User: How does an antibody grip a site where oily helical side chains lie among charged residues and a glycine-rich loop? The target is a putative histidine-containing phosphotransfer protein from a Flavobacteriaceae two-component system.

Target: MEQPNLDYINEIAGGDPTFVDKLLDVVKKELPEEIQLYEKNFNDSAFAKAAENVHKLKHKLGILGLSQGYELAIAYEEELRNGKSTLKKKFDSLLDSCNRFISDL

Starting antibody Fv: VH: QVHLEESGGGLVKPGGSLRLSCVASGFWDQNSLMSWIRQAPGKGLEWLSYIFTFAPLSSNADSMKGRFTISRDNARSSLYLQVHSLRVEDTAVYYCARPGGPPVSINNGFEHWGQGTLVTVSS VL: QSALTQPPSASGTPGQRVTISCSGSSSINGNWAAHWYQQLPGTAPKLLIYSNNNRPSGVPDRFSGSRSGTSASLAISGLRSEDEADYYCAAWDRSLEGWVFGTGTKVTVL

Advisor: It must cover the oily patch while giving nearby polar groups suitable partners. All structures and outcomes here are computed, not measured. HC and LC mark the antibody's heavy and light chains, each numbered sequentially, and unmarked residues are the target's. Each round is compared with the template, the best design so far.

User: True or false: asparagine in place of HC Ser105, in CDR-H3, changes binding very little.

Advisor: False; predicted binding deteriorates sharply. Asparagine keeps serine's hydrogen bond to the Glu11 backbone and adds further contact with Glu11, but HC Asn107 stops resting against Gly14. The larger side chain may disturb the loop's fit.

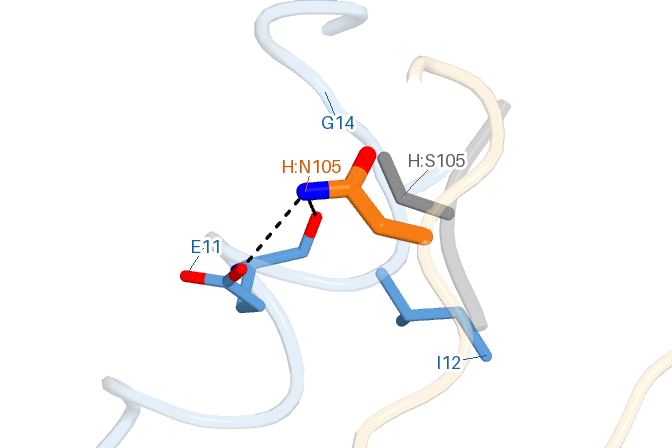
Asparagine in place of HC Ser105 near Glu11, Ile12 and Gly14, with the old side chain gray, the new orange and target residues blue. Each close-up shows one of several predicted models, with close polar atoms joined by dashes; the text goes by what most predictions agree on, which may be fewer bonds.

User: In which direction does arginine in place of HC Asn31, in CDR-H1, push binding?

Advisor: Steeply downward, the prediction says. Packing against Tyr8 becomes a backbone hydrogen bond. HC Gln30 gains His59 and HC Phe52 trades Ile63 for Phe19, while HC Asp29 loses its bond to Tyr70 and HC Leu33 leaves Phe19. This reshuffling has no obvious single culprit.

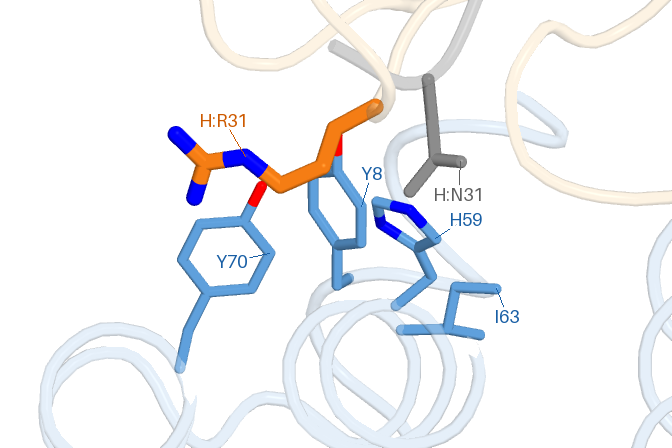
Arginine in place of HC Asn31, with Tyr8, His59, Ile63 and Tyr70.

User: Could isoleucine in place of HC Ala55, with proline in place of HC Val104, give a tighter hold?

Advisor: Yes, a tighter predicted hold, and this becomes the template. In CDR-H2, alanine only grazes Leu23 and Val26, whereas isoleucine packs against Val26 and Ile63. Position 104 stays marginal with either residue. Filling an oily gap is a plausible explanation, but proline could also help by stiffening CDR-H3, so the credit can't be divided.

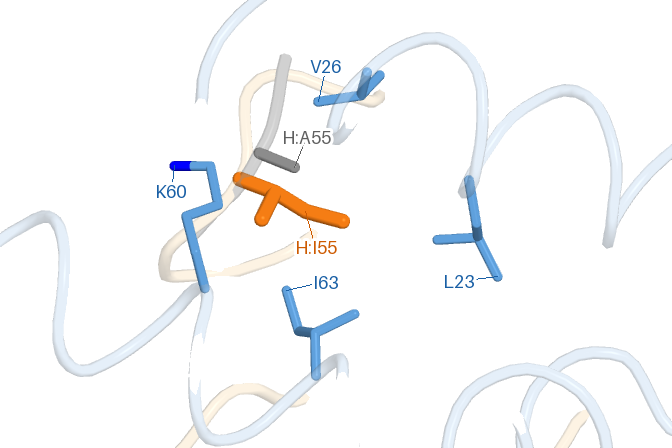
Isoleucine in place of HC Ala55, with Leu23, Val26, Lys60 and Ile63.

User: Say we put threonine in place of HC Ile106. Gain, loss or no real change?

Advisor: A large predicted loss. Isoleucine makes a backbone-to-backbone hydrogen bond with Ile12 and lies against Ala13, Gly14 and Phe19. Threonine merely brushes Glu11, the antibody shifts, and HC Ser105 and HC Asn107 lose their hydrogen bonds too. The larger nonpolar side chain apparently anchors CDR-H3.

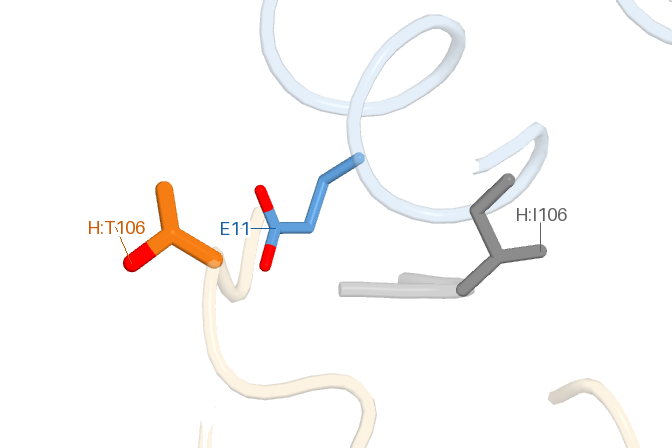
Threonine in place of HC Ile106 near Glu11, with the old binder laid onto the new pose.

User: Is methionine in place of HC Phe54 tolerated without loss of affinity?

Advisor: Yes, with predicted affinity about unchanged. Both side chains lie against His59, so this CDR-H2 contact seems not to need a ring. The template keeps phenylalanine.

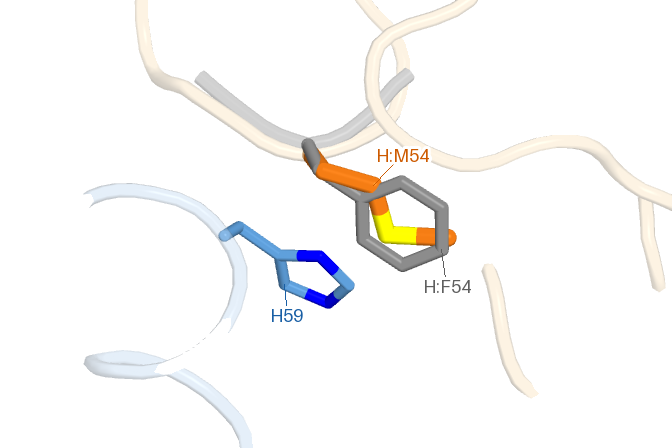
Methionine in place of HC Phe54, beside His59.

User: True or false: phenylalanine in place of HC Leu57, with valine in place of HC Pro104, changes binding very little.

Advisor: False; modelled binding deteriorates. Leucine contacts Lys22 and Leu23, while the ring keeps Lys22 but exchanges Leu23 for Phe19. Valine, like proline, hardly reaches the target. Either poorer packing or a more flexible CDR-H3 could be responsible.

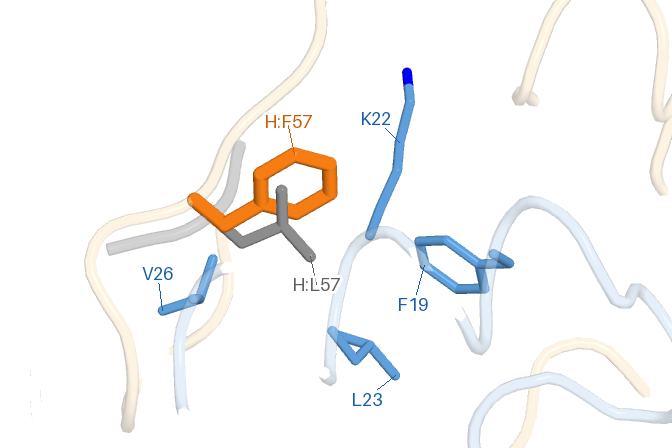
Phenylalanine in place of HC Leu57, with Phe19, Lys22, Leu23 and Val26.

User: On the current template, which way does arginine in place of HC Asn31 push binding?

Advisor: Upward in the prediction, so it is carried forward. Asparagine here only skims Tyr8 and Ile63, whereas arginine reaches His59. HC Phe54 gains Ile63, although HC Ile55 loses it and the HC Asp29 bond to Tyr70 goes. The same replacement fared badly before HC Ile55 and HC Pro104 arrived, so its value evidently depends on its surroundings.

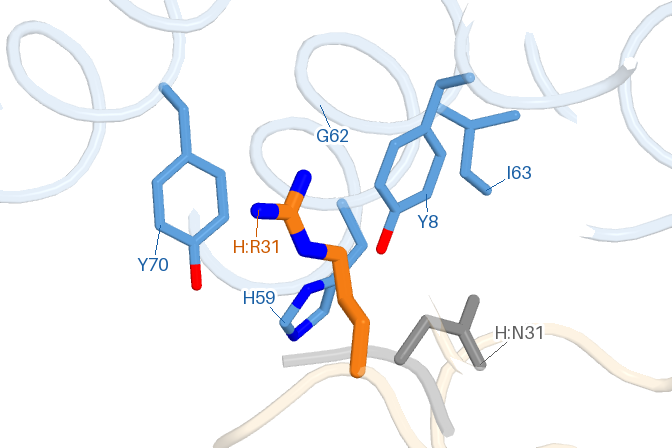
Arginine in place of HC Asn31, with Tyr8, His59, Gly62, Ile63 and Tyr70.

User: Could alanine in place of HC Ser105 tighten the hold?

Advisor: No, the predicted hold stays similar, and serine remains. Alanine gives up the hydrogen bond to the Glu11 backbone and nestles against Ile12. Given asparagine's result, smallness may matter more than that bond.

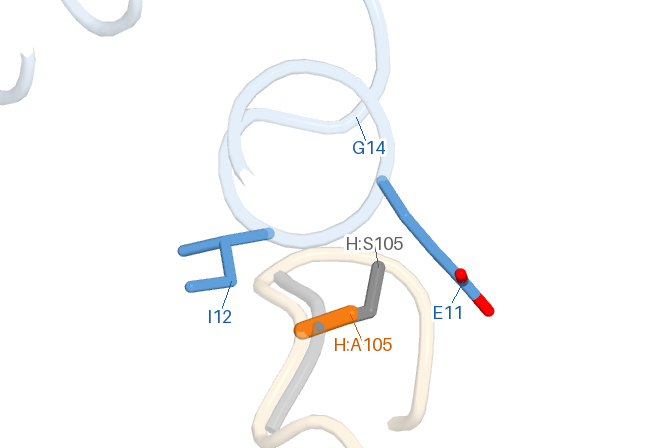
Alanine in place of HC Ser105, with Glu11, Ile12 and Gly14.

User: Say glutamine goes in place of LC Arg94, in CDR-L3. Gain, loss or no real change?

Advisor: No real change is predicted, so arginine stays. Both rest against Asp16, suggesting that the positive charge adds little despite its acidic neighbor.

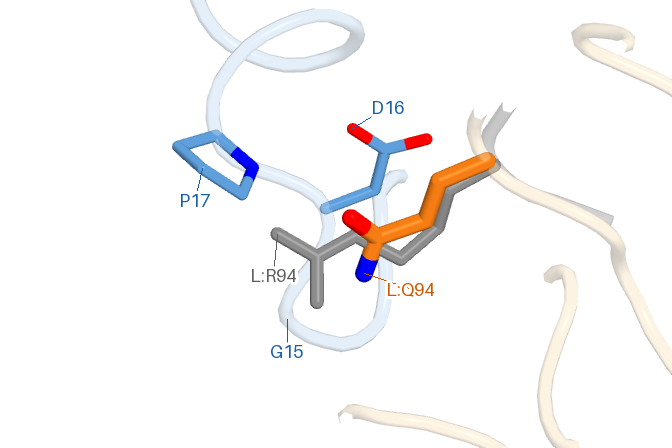
Glutamine in place of LC Arg94, with Gly15, Asp16 and Pro17.

User: Is glutamine in place of LC Glu97 tolerated?

Advisor: Yes, and predicted affinity even improves, making this the template. Glutamate forms a salt bridge with Lys22. Glutamine hydrogen-bonds to both Lys22 and Asp16 and packs against Thr18 and Lys22. A neutral amide can donate and accept hydrogen bonds, which probably suits a spot between opposite charges better than an acid that would repel Asp16.

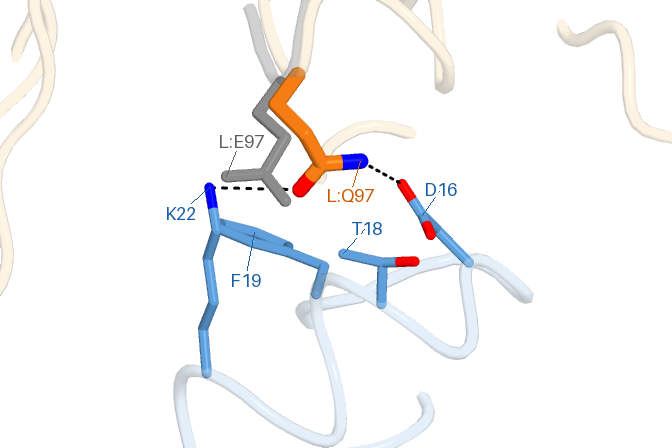
Glutamine in place of LC Glu97, with Asp16, Thr18, Phe19 and Lys22.

User: True or false: valine in place of HC Phe52, with methionine in place of HC Phe54, makes little difference.

Advisor: False; computed binding deteriorates. HC Phe52 spans Ile12, Phe19 and Leu23, but valine reaches only Leu23. Methionine retains His59 and Ile63 and adds Gly62. Since methionine alone was neutral on an earlier template, the lost ring at 52 is the likelier cause.

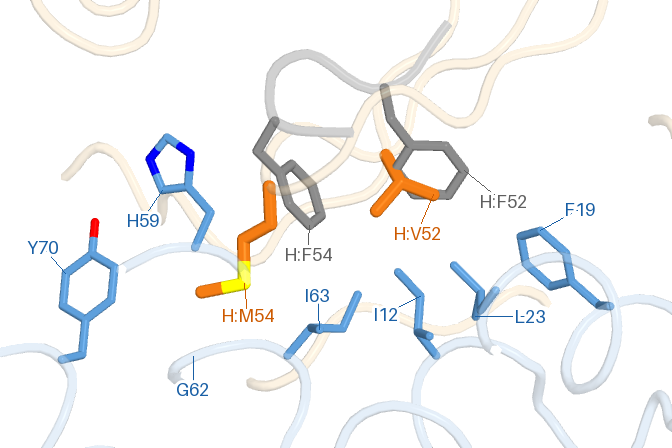
Valine in place of HC Phe52 and methionine in place of HC Phe54, with Ile12, Phe19, Leu23, His59, Gly62, Ile63 and Tyr70.

User: In which direction does glycine in place of HC Ile55 push binding?

Advisor: Far downward, by prediction. In the current template isoleucine again sits against Ile63, while glycine scarcely meets Glu30. Neighboring HC Pro56 also loses Val26. Removing the side chain probably leaves a gap and loosens CDR-H2.

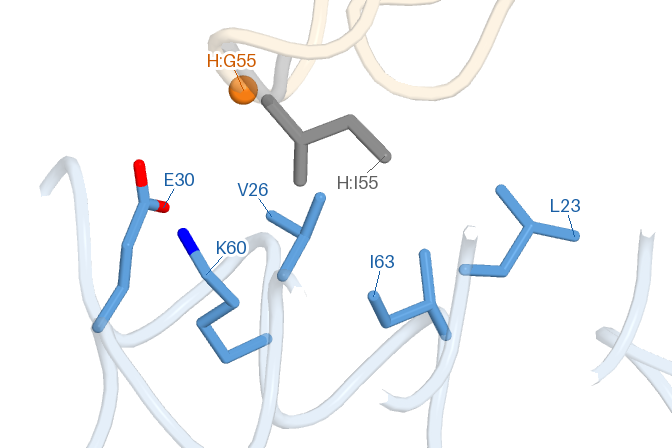
Glycine in place of HC Ile55, with Leu23, Val26, Glu30, Lys60 and Ile63.

User: Could serine in place of LC Arg94 give a tighter hold?

Advisor: No, the modelled hold stays similar, and the template stands. Arginine's packing against Asp16 and its bond to the Gly15 backbone give way to a hydrogen bond with Asp16. LC Gln97 loses its bond to Lys22, apparently at little cost. Position 94 seems to accept quite different polar residues.

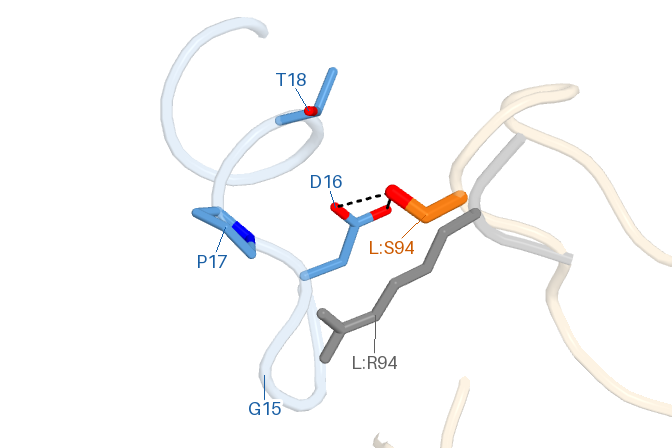
Serine in place of LC Arg94, with Gly15, Asp16, Pro17 and Thr18.

User: Say we build in isoleucine in place of HC Ser105. Gain, loss or no real change?

Advisor: A heavy predicted loss. Isoleucine presses against Glu11 without serine's hydrogen bond, and HC Asn107 leaves Gly14, as it does with asparagine at 105. Alanine manages without that bond, so excess bulk best fits all three replacements.

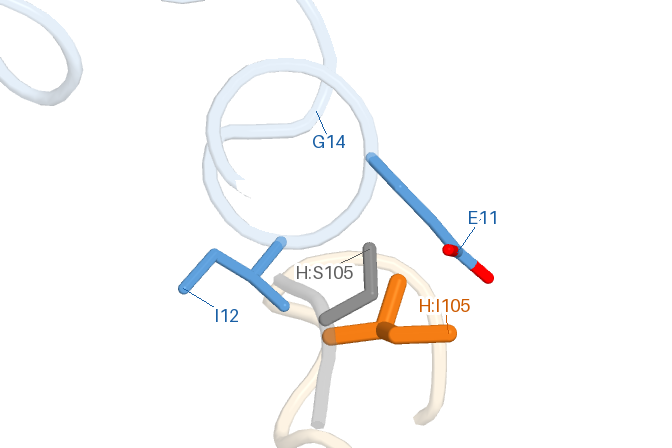
Isoleucine in place of HC Ser105, with Glu11, Ile12 and Gly14.

User: Is leucine in place of HC Pro56 tolerated?

Advisor: Yes, with expected affinity about the same, so proline stays. Proline lies against Val26 and Glu30. Leucine gives up Val26 but keeps Glu30 and adds a backbone hydrogen bond to it, perhaps an even trade.

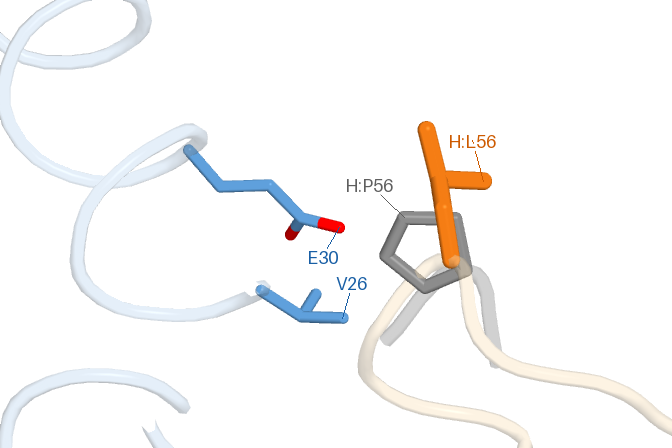
Leucine in place of HC Pro56, with Val26 and Glu30.

User: True or false: isoleucine in place of HC Phe54 changes binding very little.

Advisor: False; predicted binding deteriorates. Both contact His59 and Ile63, so the direct contacts don't explain it. Nearby, HC Phe52 loses Phe19 while HC Leu57 gains it. Isoleucine branches close to the backbone and may unsettle the loop where flexible methionine does not.

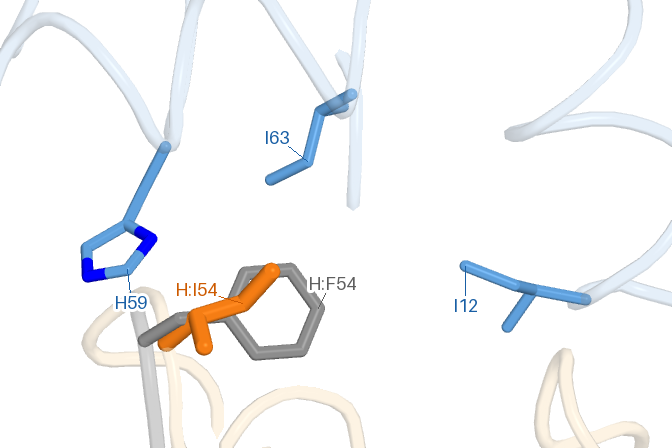
Isoleucine in place of HC Phe54, with Ile12, His59 and Ile63.

User: Which way does serine in place of HC Pro56, with arginine in place of LC Trp92, push binding?

Advisor: Downward, as modelled. Serine exchanges packing against Val26 and Glu30 for hydrogen bonds to Glu30. Tryptophan both bonds to Asp16 and covers Phe19, whereas arginine offers only a salt bridge to Asp16. HC Phe52 also loses Ile12, and HC Ile106 loses Gly14. The new polar bonds seem not to repay the lost packing, though neither replacement can be blamed alone.

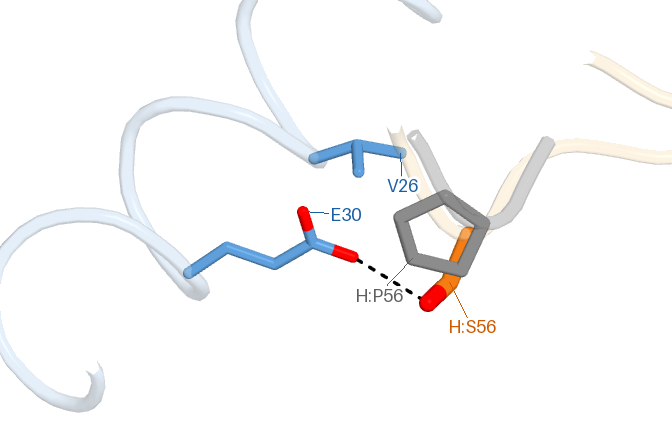
Serine in place of HC Pro56, with Val26 and Glu30.

User: Which design comes out best overall?

Advisor: The one carrying HC Arg31, HC Ile55, HC Pro104 and LC Gln97: VH: QVHLEESGGGLVKPGGSLRLSCVASGFWDQRSLMSWIRQAPGKGLEWLSYIFTFIPLSSNADSMKGRFTISRDNARSSLYLQVHSLRVEDTAVYYCARPGGPPPSINNGFEHWGQGTLVTVSS VL: QSALTQPPSASGTPGQRVTISCSGSSSINGNWAAHWYQQLPGTAPKLLIYSNNNRPSGVPDRFSGSRSGTSASLAISGLRSEDEADYYCAAWDRSLQGWVFGTGTKVTVL

Its predicted binding is far better than the starting design's, and its interface is modelled with confidence. Here HC Arg31 hydrogen-bonds to Tyr8 and the Gly62 backbone and lies against Tyr70.

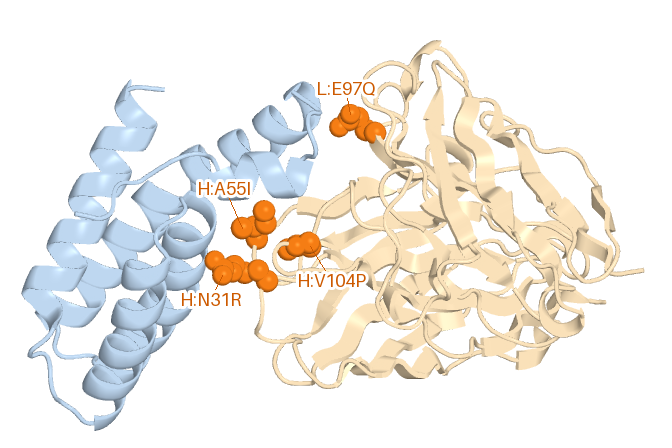
The whole final complex, with the target pale blue, the binder pale orange and side chains that differ from the start as orange spheres.

User: So what does this target want from a binder?

Advisor: The predictions favor nonpolar cover over Ile12, Phe19, Leu23, Val26 and Ile63. CDR-H2 supplies much of it through HC Phe52, HC Ile55 and HC Leu57, with phenylalanine or methionine at HC 54 against His59. HC Ile106 appears to anchor CDR-H3 along the stretch from Ile12 to Gly14, and HC 105 should stay small.

At the polar edge, they favor a neutral amide at LC 97 between Asp16 and Lys22, alongside LC Trp92 bridging Asp16 and Phe19. LC 94 accepts varied polar residues, HC 56 takes proline or leucine, and arginine at HC 31 helps only in the right surroundings.

They disfavor bulk at HC 105, threonine at HC 106, glycine at HC 55 and isoleucine at HC 54. Less certainly, they also disfavor shrinking HC 52 or trading nonpolar packing for extra polar bonds.